# Design review: a nanobody against a Thermaceae colicin D immunity domain protein

Target sequence: MFHPTRLTPYLELLEEFIADRLPADVFQAHLRTLWASDTTRYPLEVRRRLEHLVAYPDPAEGSSAVELKLEADRVRLELQDLFPG

Starting nanobody (VHH): EVQLQASGGGFVQPGGSLRLSCAASGAIFKILFMGWFRQAPGKEREFVSAIIDGGELIHYYADSVKGRFTISRDNSKNTVYLQMNSLRAEDTATYYCAWEIQDSSGNLYDYWGQGTQVTVSS

Predicted starting complex, target first:
């Protein structure tokens, strides 16, 4: 059963990263650990967005932290639009 | 209910050392993230260091503290330490520990300790 409050750890993590309070490697490691441990059955539109960030290339592999931050902010806004409140 | 107790702060001169402790009490099933954050007056809270358990424990540090701070864990005591060496005035802040814990049903919980003050002044 899905309640939007199950997104709270993800939204908090996204906000920390977007605000430059977390390095990109810490953000990615924490996000992937949260996702791997999360057994929640999310709606497809939520799962697809979180999986996109989980699978995002590491900055050391060619992507920049700026690109990752832009994607993180986009996902945060889209999730908030799906569940305003 | 899990509770975190942060301790070990104090007043120290530049170049000095302090060791912070964050001890957890309560029933703990699985700990995913154990971190330290700090906030100076008038500034946003910032990341300091963390241990993240993604199958193996990996230690992370903010660039401003690398080589000076060391995070470590004592699993037998459910305690995380932050050894702070070569302290500088800019390290002055309230330091908070935060853990992310998964219970046996798979639910995720964020816990924060009360702050402990670190003051580095000549």
């Amino acid at each position: 059963m899905f309640h939007p409050t199950r997104l709270t750890p993800y939204l908090e993590l996204l906000e920390e990263f977007i605000a430059d309070r977390l390095p990109a490697d810490v953000f990615q490691a924490h996000l992937r650990t949260l996702w791997a441990s999360d057994t929640t059955r999310y709606p497809l539109e939520v799962r697809r967005r979180l999986e996109h960030l989980v699978a995002y290339p590491d900055p050391a592999e060619g992507s920049s932290a700026v690109e990752l931050k832009l994607e993180a902010d986009r996902v945060r806004l889209e999730l908030q639009d799906l569940f305003p409140g | 209910e899990v509770q975190l107790q942060a301790s070990g702060g104090g007043f120290v001169q530049p170049g000095g050392s302090l060791r912070l402790s964050c001890a957890a009490s309560g029933a703990i099933f699985k700990i995913l993230f154990m971190g330290w954050f700090r906030q100076a007056p008038g500034k946003e809270r910032e990341f300091v260091s963390a241990i993240i358990d993604g199958g193996e424990l990996i230690h992370y540090y903010a660039d401003s503290v690398k080589g000076r701070f060391t995070i470590s864990r004592d699993n037998s005591k459910n305690t995380v330490y932050l050894q702070m060496n070569s302290l500088r005035a800019e390290d002055t802040a309230t330091y908070y520990c935060a853990w992310e814990i998964q219970d046996s049903s798979g639910n995720l919980y964020d816990y924060w300790g009360q702050g402990t003050q670190v003051t580095v002044s000549s």

The target was a colicin D immunity protein domain-containing protein from Thermaceae, possibly just one domain of it. The site was mostly helical, running from target Arg6 to Glu16 and from Asp25 to Ser37, with loop residues Arg21, Leu22, Pro23 and Asp38 alongside.

The nanobody's CDRs mainly faced target Ala29 through Ser37, while its framework covered Leu22 through Ala29 and paired charges with Glu16 and Arg21. Numbering is sequential along each chain, with no antibody scheme applied.

All structures and binding effects here are model predictions, which experiments might not bear out. Each mutant was built on the current lead, initially the starting nanobody, and compared with it.

## p.Glu100Gln

Binder Glu100, in CDR3, hydrogen-bonded to target His30 and packed against Leu34. With glutamine there, the mutant was predicted to bind better and became the current lead. Gln100 kept the hydrogen bond but lost the Leu34 contact. A neutral partner for the histidine probably cost less to bury than a carboxylate.

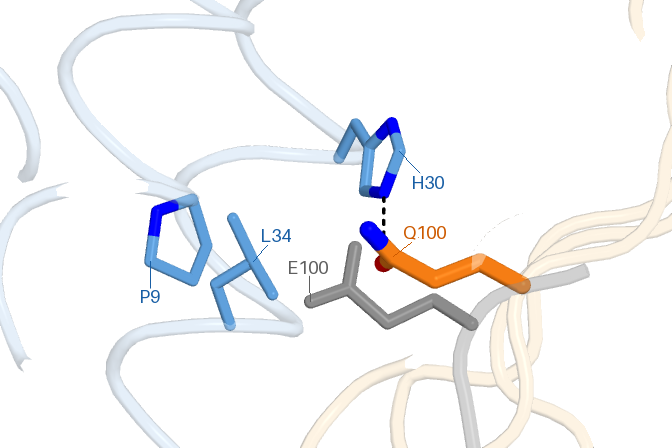
The p.Glu100Gln edit beside target Pro9, His30 and Leu34, with the old side chain gray, the new one orange and target residues blue. Throughout, dashed lines are the polar contacts of just the one model drawn; the description keeps to bonds found in a majority of the models.

## p.Gln100Thr + p.Leu108Met

Binder Gln100 bonded to target His30, while Leu108, also in CDR3, lay against target Pro9 and Leu34. These edits brought a large gain in predicted affinity, and both were carried forward.

Thr100 retained the hydrogen bond and also packed on His30. Met108 added target Tyr10 and Asp38 to the leucine's contacts, and binder Arg45 settled against target Arg21. Compact threonine and flexible methionine plausibly fitted more closely, though their contributions could not be separated.

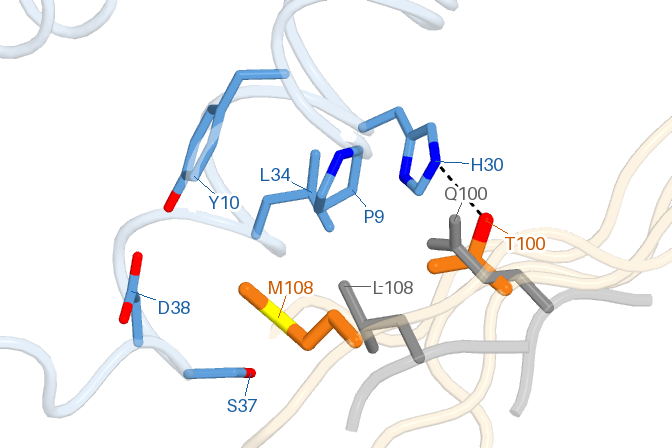
The p.Gln100Thr + p.Leu108Met edits with target Pro9, Tyr10, His30, Leu34, Ser37 and Asp38.

## p.Leu32Trp + p.Asp110Arg

Binder Leu32, in CDR1, rested on target Thr33 and Ser37; Asp110, in CDR3, sat near the like charge of target Glu12. The model marked this mutant as probably a much weaker binder, and it was dropped. No reliable complex emerged. Tryptophan may have crowded the helix, but arginine's part was unknown.

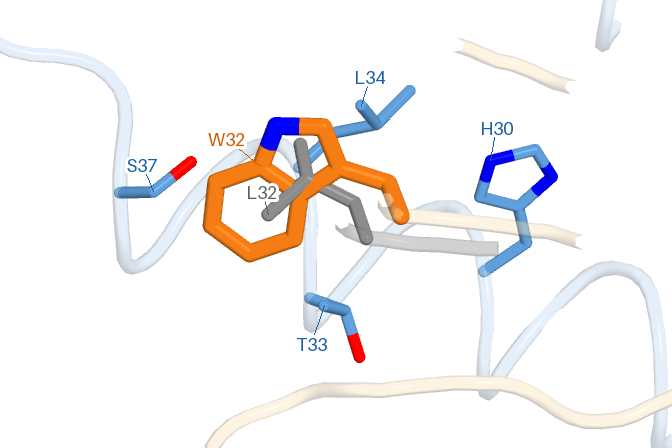
The p.Leu32Trp edit with target His30, Thr33, Leu34 and Ser37.

## p.Phe33Tyr + p.Ile52Met

Binder Phe33, in CDR1, packed on target His30, and Ile52, in CDR2, on target Ala29, His30 and Thr33. Against the current lead, predicted binding was far worse. The model could not place the mutant with confidence. Either the added hydroxyl or the longer methionine might have disturbed the fit around His30.

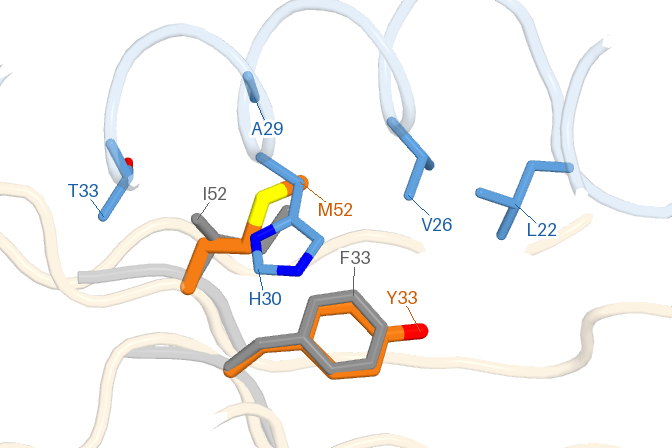
The p.Phe33Tyr + p.Ile52Met mutant laid onto the earlier pose, with target Leu22, Val26, Ala29, His30 and Thr33.

## p.Ser105Asn

Binder Ser105, in CDR3, only grazed target Arg6. After the edit, predicted affinity stayed level with the current lead, which was retained. Asparagine remained just as peripheral, apparently giving its amide little to do.

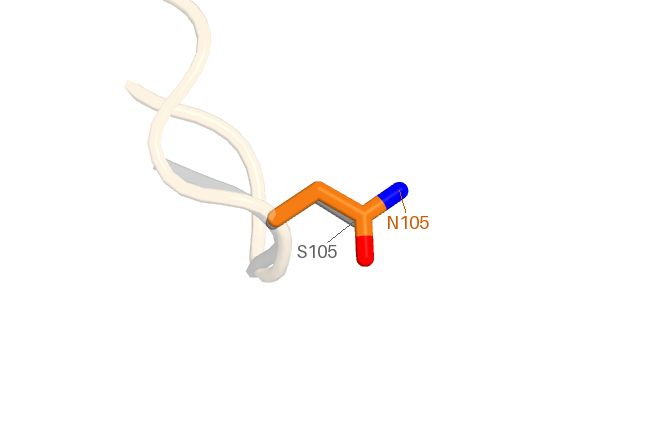
The p.Ser105Asn edit, with no target residue near enough to draw.

## p.Asp110Lys

Binder Asp110 still held a negative charge near target Glu12. The lysine mutant was modelled as probably a better binder and became the current lead. Lys110 only brushed target Glu12 and Glu16, while binder Ile52 gained packing on target Val26. With no new salt bridge, the likely benefit was relief of repulsion, perhaps with some longer-range attraction.

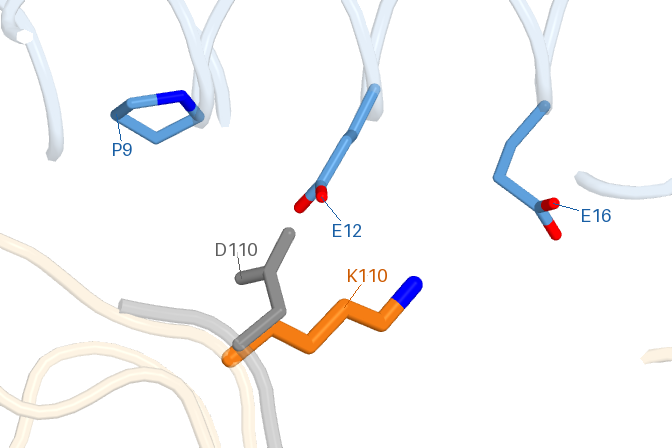
The p.Asp110Lys edit with target Pro9, Glu12 and Glu16.

## p.Lys30Gln

Binder Lys30, in CDR1, made glancing contact with target Ser37. Predicted binding came out about equal to the current lead's, and the edit was not kept. Glutamine was equally marginal, suggesting that the charge mattered little at this edge.

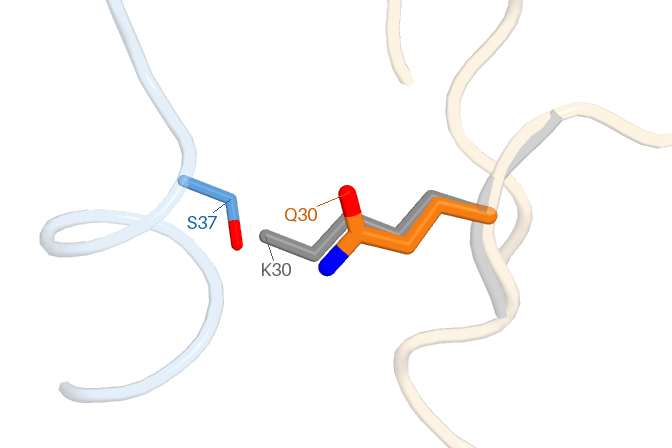
The p.Lys30Gln edit beside target Ser37.

## p.Thr100Ile

Binder Thr100 supplied the hydrogen bond to target His30. The edit caused a large loss of predicted affinity and was discarded. The nanobody adopted a different pose, with Ile100 against target Arg32, Trp35 and Ala36. Isoleucine is branched like threonine but lacks the hydroxyl, so the bond shared by glutamate, glutamine and threonine probably helped fix the original orientation.

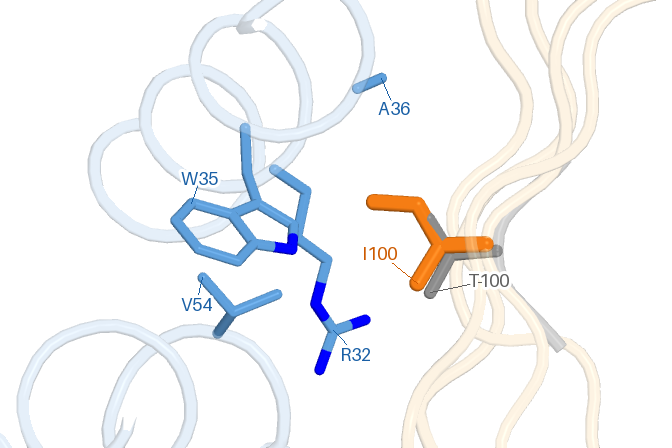
The p.Thr100Ile edit with target Arg32, Trp35, Ala36 and Val54, the old binder laid onto the new pose.

## p.Phe33Gln + p.Asp53Gln

Binder Phe33 lay on target His30, whereas Asp53, in CDR2, scarcely reached target Thr33. The prediction was for a much poorer binder, so the current lead stood. No dependable pose was found. Losing the aromatic ring against the histidine was a plausible cause, although the Asp53 edit could also have contributed.

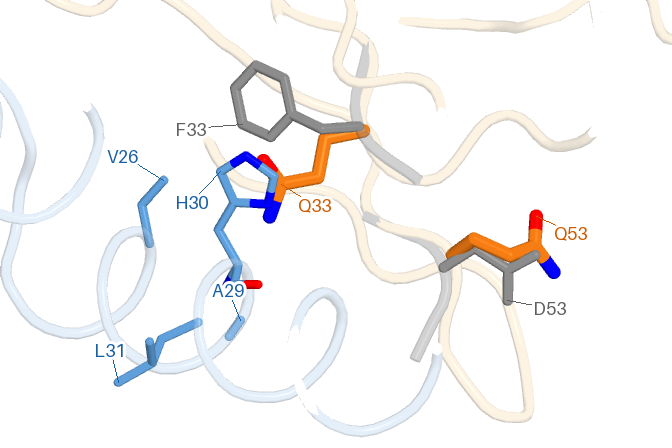
The p.Phe33Gln + p.Asp53Gln mutant laid onto the earlier pose, with target Val26, Ala29, His30 and Leu31.

## p.Ser105Ala

In the current lead, binder Ser105 made a backbone hydrogen bond with target Arg6. The alanine mutant was equivalent in predicted binding and was not adopted. Ala105 made only faint contact with Arg6, so neither that bond nor the serine hydroxyl seemed to contribute much.

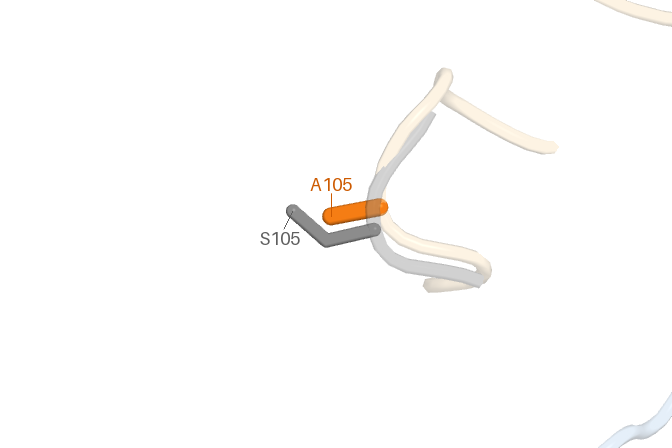
The p.Ser105Ala edit, with no target residue within drawing range.

## p.Leu32Gly + p.Phe33Met

These CDR1 neighbors covered one helix, binder Leu32 on target Thr33 and Ser37 and binder Phe33 on target His30. After the edits, predicted affinity fell far below the current lead's. The binding position was unresolved. Removing the leucine side chain and the ring together probably stripped away packing, and glycine may have loosened the loop.

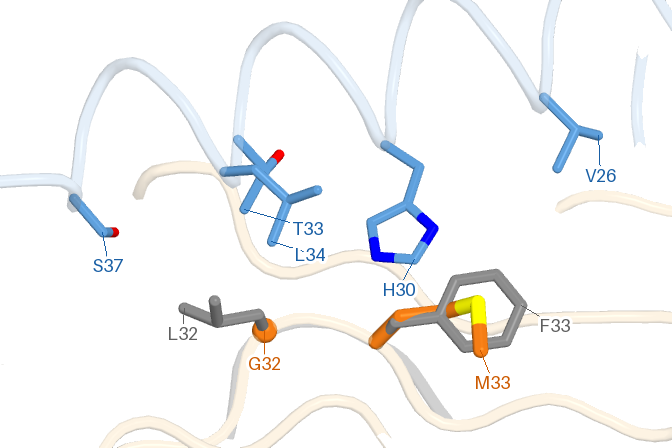
The p.Leu32Gly + p.Phe33Met edits with target Val26, His30, Thr33, Leu34 and Ser37.

## p.Asn107Asp

Binder Asn107, in CDR3, hydrogen-bonded to target Arg6. The model scored the edit as probably neutral, and asparagine stayed. Asp107 packed against Arg6 and formed a salt bridge with it. The cost of pulling both charges out of water may have cancelled their attraction.

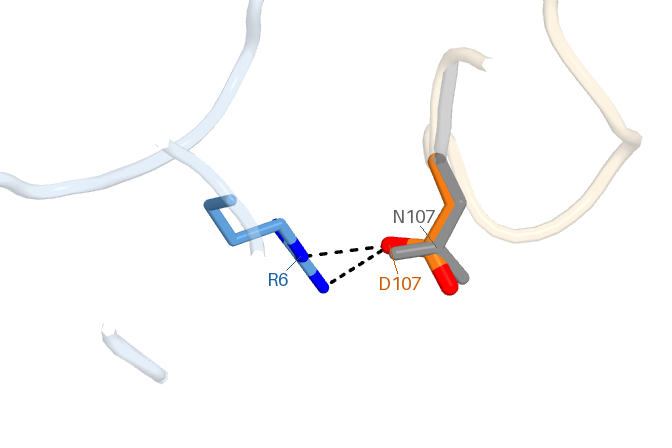
The p.Asn107Asp edit beside target Arg6.

## p.Ile52Tyr + p.Met108Val

Binder Ile52 contacted target Val26, Ala29 and His30, while Met108 spanned target Pro9, Tyr10, Leu34 and Asp38. Compared with the current lead, the mutant was predicted to bind far worse. It yielded no trustworthy complex. Tyrosine could have been too bulky, valine too short, or both.

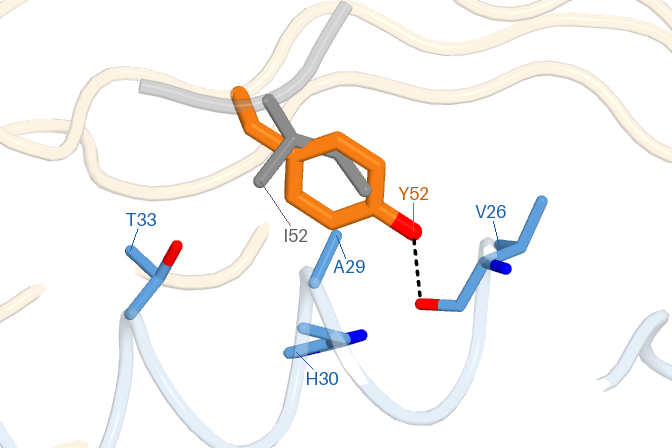
The p.Ile52Tyr edit with target Val26, Ala29, His30 and Thr33.

## p.Met108Phe

Binder Met108 linked the target's Pro9 and Tyr10 patch with Leu34 and Asp38. With phenylalanine, computed affinity was on a par with the current lead, which stayed in place. The ring kept Pro9, Leu34 and Asp38 and traded Tyr10 for Ser37, while binder Glu44 lost its salt bridge to target Arg21. The patch apparently accepted either large hydrophobic side chain.

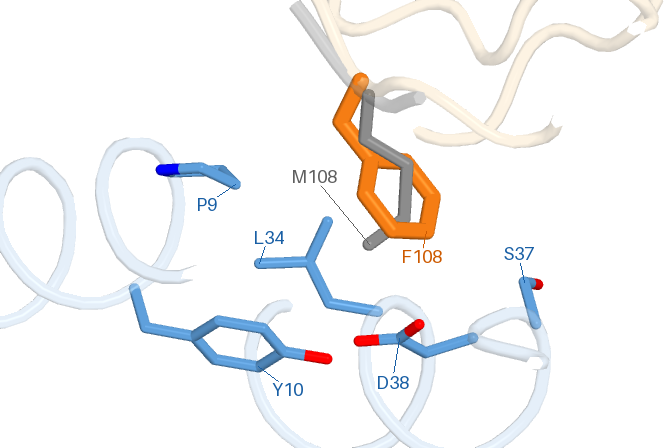
The p.Met108Phe edit with target Pro9, Tyr10, Leu34, Ser37 and Asp38.

## p.Leu32Val + p.Ser105Gln

Binder Leu32 reached target Thr33 and Ser37, and the Ser105 backbone bonded to target Arg6. The mutant was predicted to be a much weaker binder and was set aside.

Val32 reached only Thr33, and Gln105 just skimmed Arg6. Binder Met108 exchanged target Tyr10 and Asp38 for Ser37, Ile52 gained target Thr33, and the Glu44 salt bridge to target Arg21 disappeared. Since position 105 had tolerated other edits, the shorter valine was the likelier cause, though it was not tested alone.

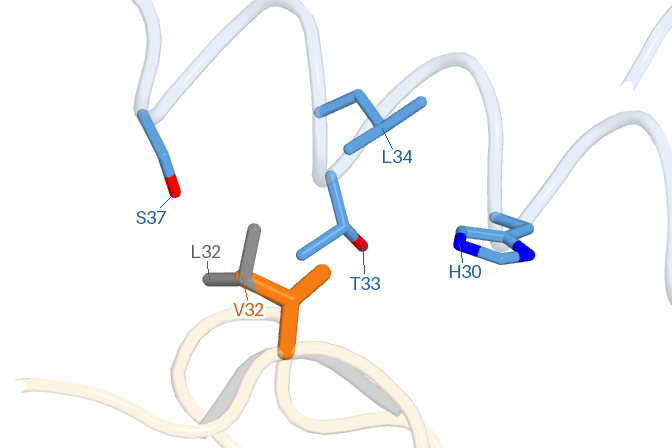
The p.Leu32Val edit with target His30, Thr33, Leu34 and Ser37.

## p.Leu32Thr

Here binder Leu32, lying across target Thr33 and Ser37, was changed alone. Predicted binding was far worse than the current lead's. Thr32 held only Thr33. Binder Ile52 also lost target Val26, and Met108 lost target Tyr10 and Asp38. The shorter, polar side chain seemed to unsettle packing well beyond its own position.

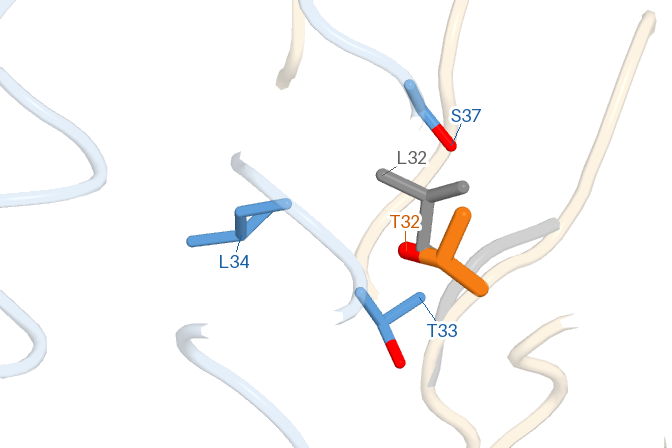
The p.Leu32Thr edit with target Thr33, Leu34 and Ser37.

## p.Asp53Arg

Binder Asp53 lay at the margin of target Thr33. The edit produced a steep drop in computed affinity and was rejected. In a different pose, Arg53 made a backbone hydrogen bond with target Arg32, and packed and formed a salt bridge with target Asp58. Those contacts apparently could not replace the original interface. Asp53's slight contact did not explain the sensitivity.

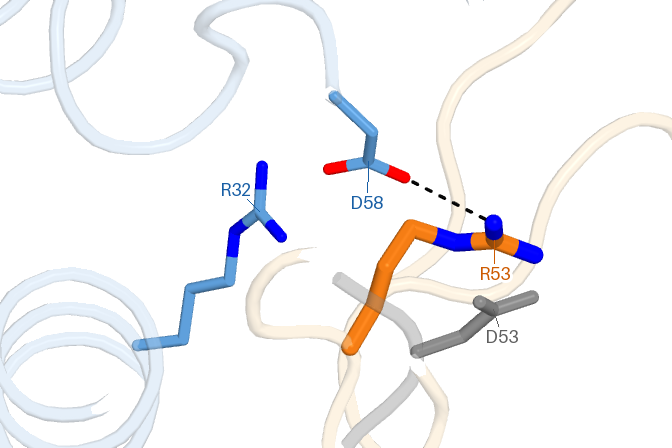
The p.Asp53Arg edit with target Arg32 and Asp58, the old binder laid onto the new pose.

## p.Leu32Ala

Alanine replaced the binder leucine that covered target Thr33 and Ser37. The model indicated a much poorer binder, leaving the current lead unchanged. Ala32 hardly met Thr33, and binder Met108 again lost target Tyr10 and Asp38. Because alanine is nonpolar, insufficient reach explained this and the threonine result better than polarity alone.

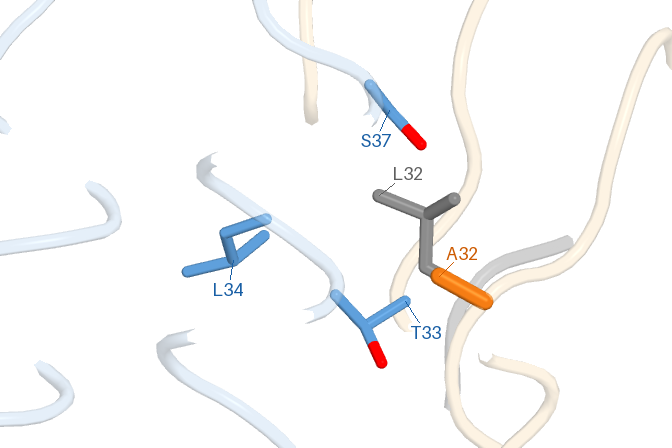
The p.Leu32Ala edit with target Thr33, Leu34 and Ser37.

## p.Ile52Val

Binder Ile52 packed on target Val26, Ala29 and His30. The valine mutant roughly matched the current lead in predicted binding and was not kept. Val52 packed only on Ala29, suggesting that isoleucine's extra reach added little.

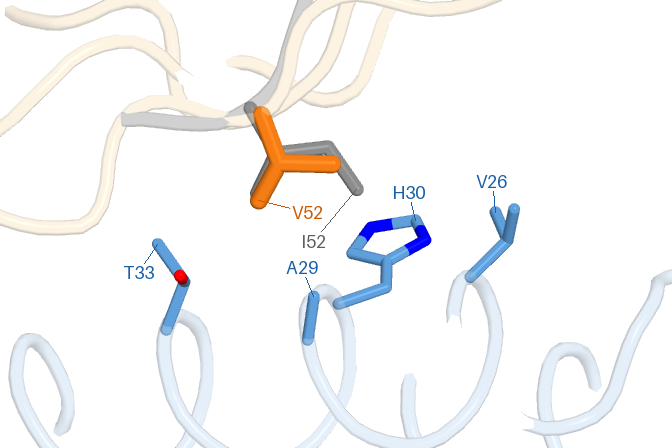
The p.Ile52Val edit with target Val26, Ala29, His30 and Thr33.

## The resulting design

The best design carried p.Glu100Thr + p.Leu108Met + p.Asp110Lys, all in CDR3. It was predicted to bind far better than the starting nanobody, with a confidently modelled interface.

Final sequence: EVQLQASGGGFVQPGGSLRLSCAASGAIFKILFMGWFRQAPGKEREFVSAIIDGGELIHYYADSVKGRFTISRDNSKNTVYLQMNSLRAEDTATYYCAWTIQDSSGNMYKYWGQGTQVTVSS

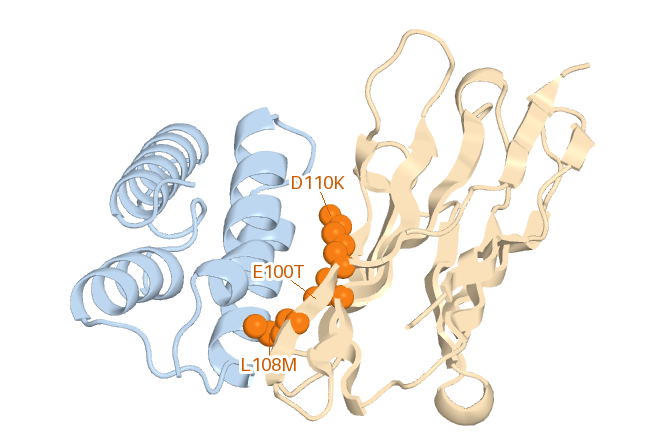
The whole final complex, with the target pale blue, the binder pale orange and side chains that differ from the start as orange spheres.

## What the predictions favor

The predictions favored close coverage of the target helix from His30 to Ser37. That meant a hydrogen-bonding residue at binder position 100, preferably neutral, for target His30, and leucine at binder position 32 to span target Thr33 and Ser37. Binder position 108 suited a large hydrophobic side chain, methionine or phenylalanine, over target Pro9, Leu34 and Asp38. Position 52 accepted isoleucine or valine against target Ala29. Binder Phe33 was best kept, although it was only ever changed alongside other edits.

Near target Glu12 and Glu16, lysine was favored over aspartate at binder position 110. The edits tried at binder positions 30, 105 and 107 made little predicted difference by themselves, even when they created a salt bridge. Binder Phe37, Phe47 and Tyr60 covered the target surface from Leu22 to Ala29, and Gln102 bonded to the target Ser37 backbone, but none was varied.

The predictions argued against shortening binder Leu32, removing the hydrogen bond at position 100, placing arginine at position 53, and leaving a negative charge facing target Glu12.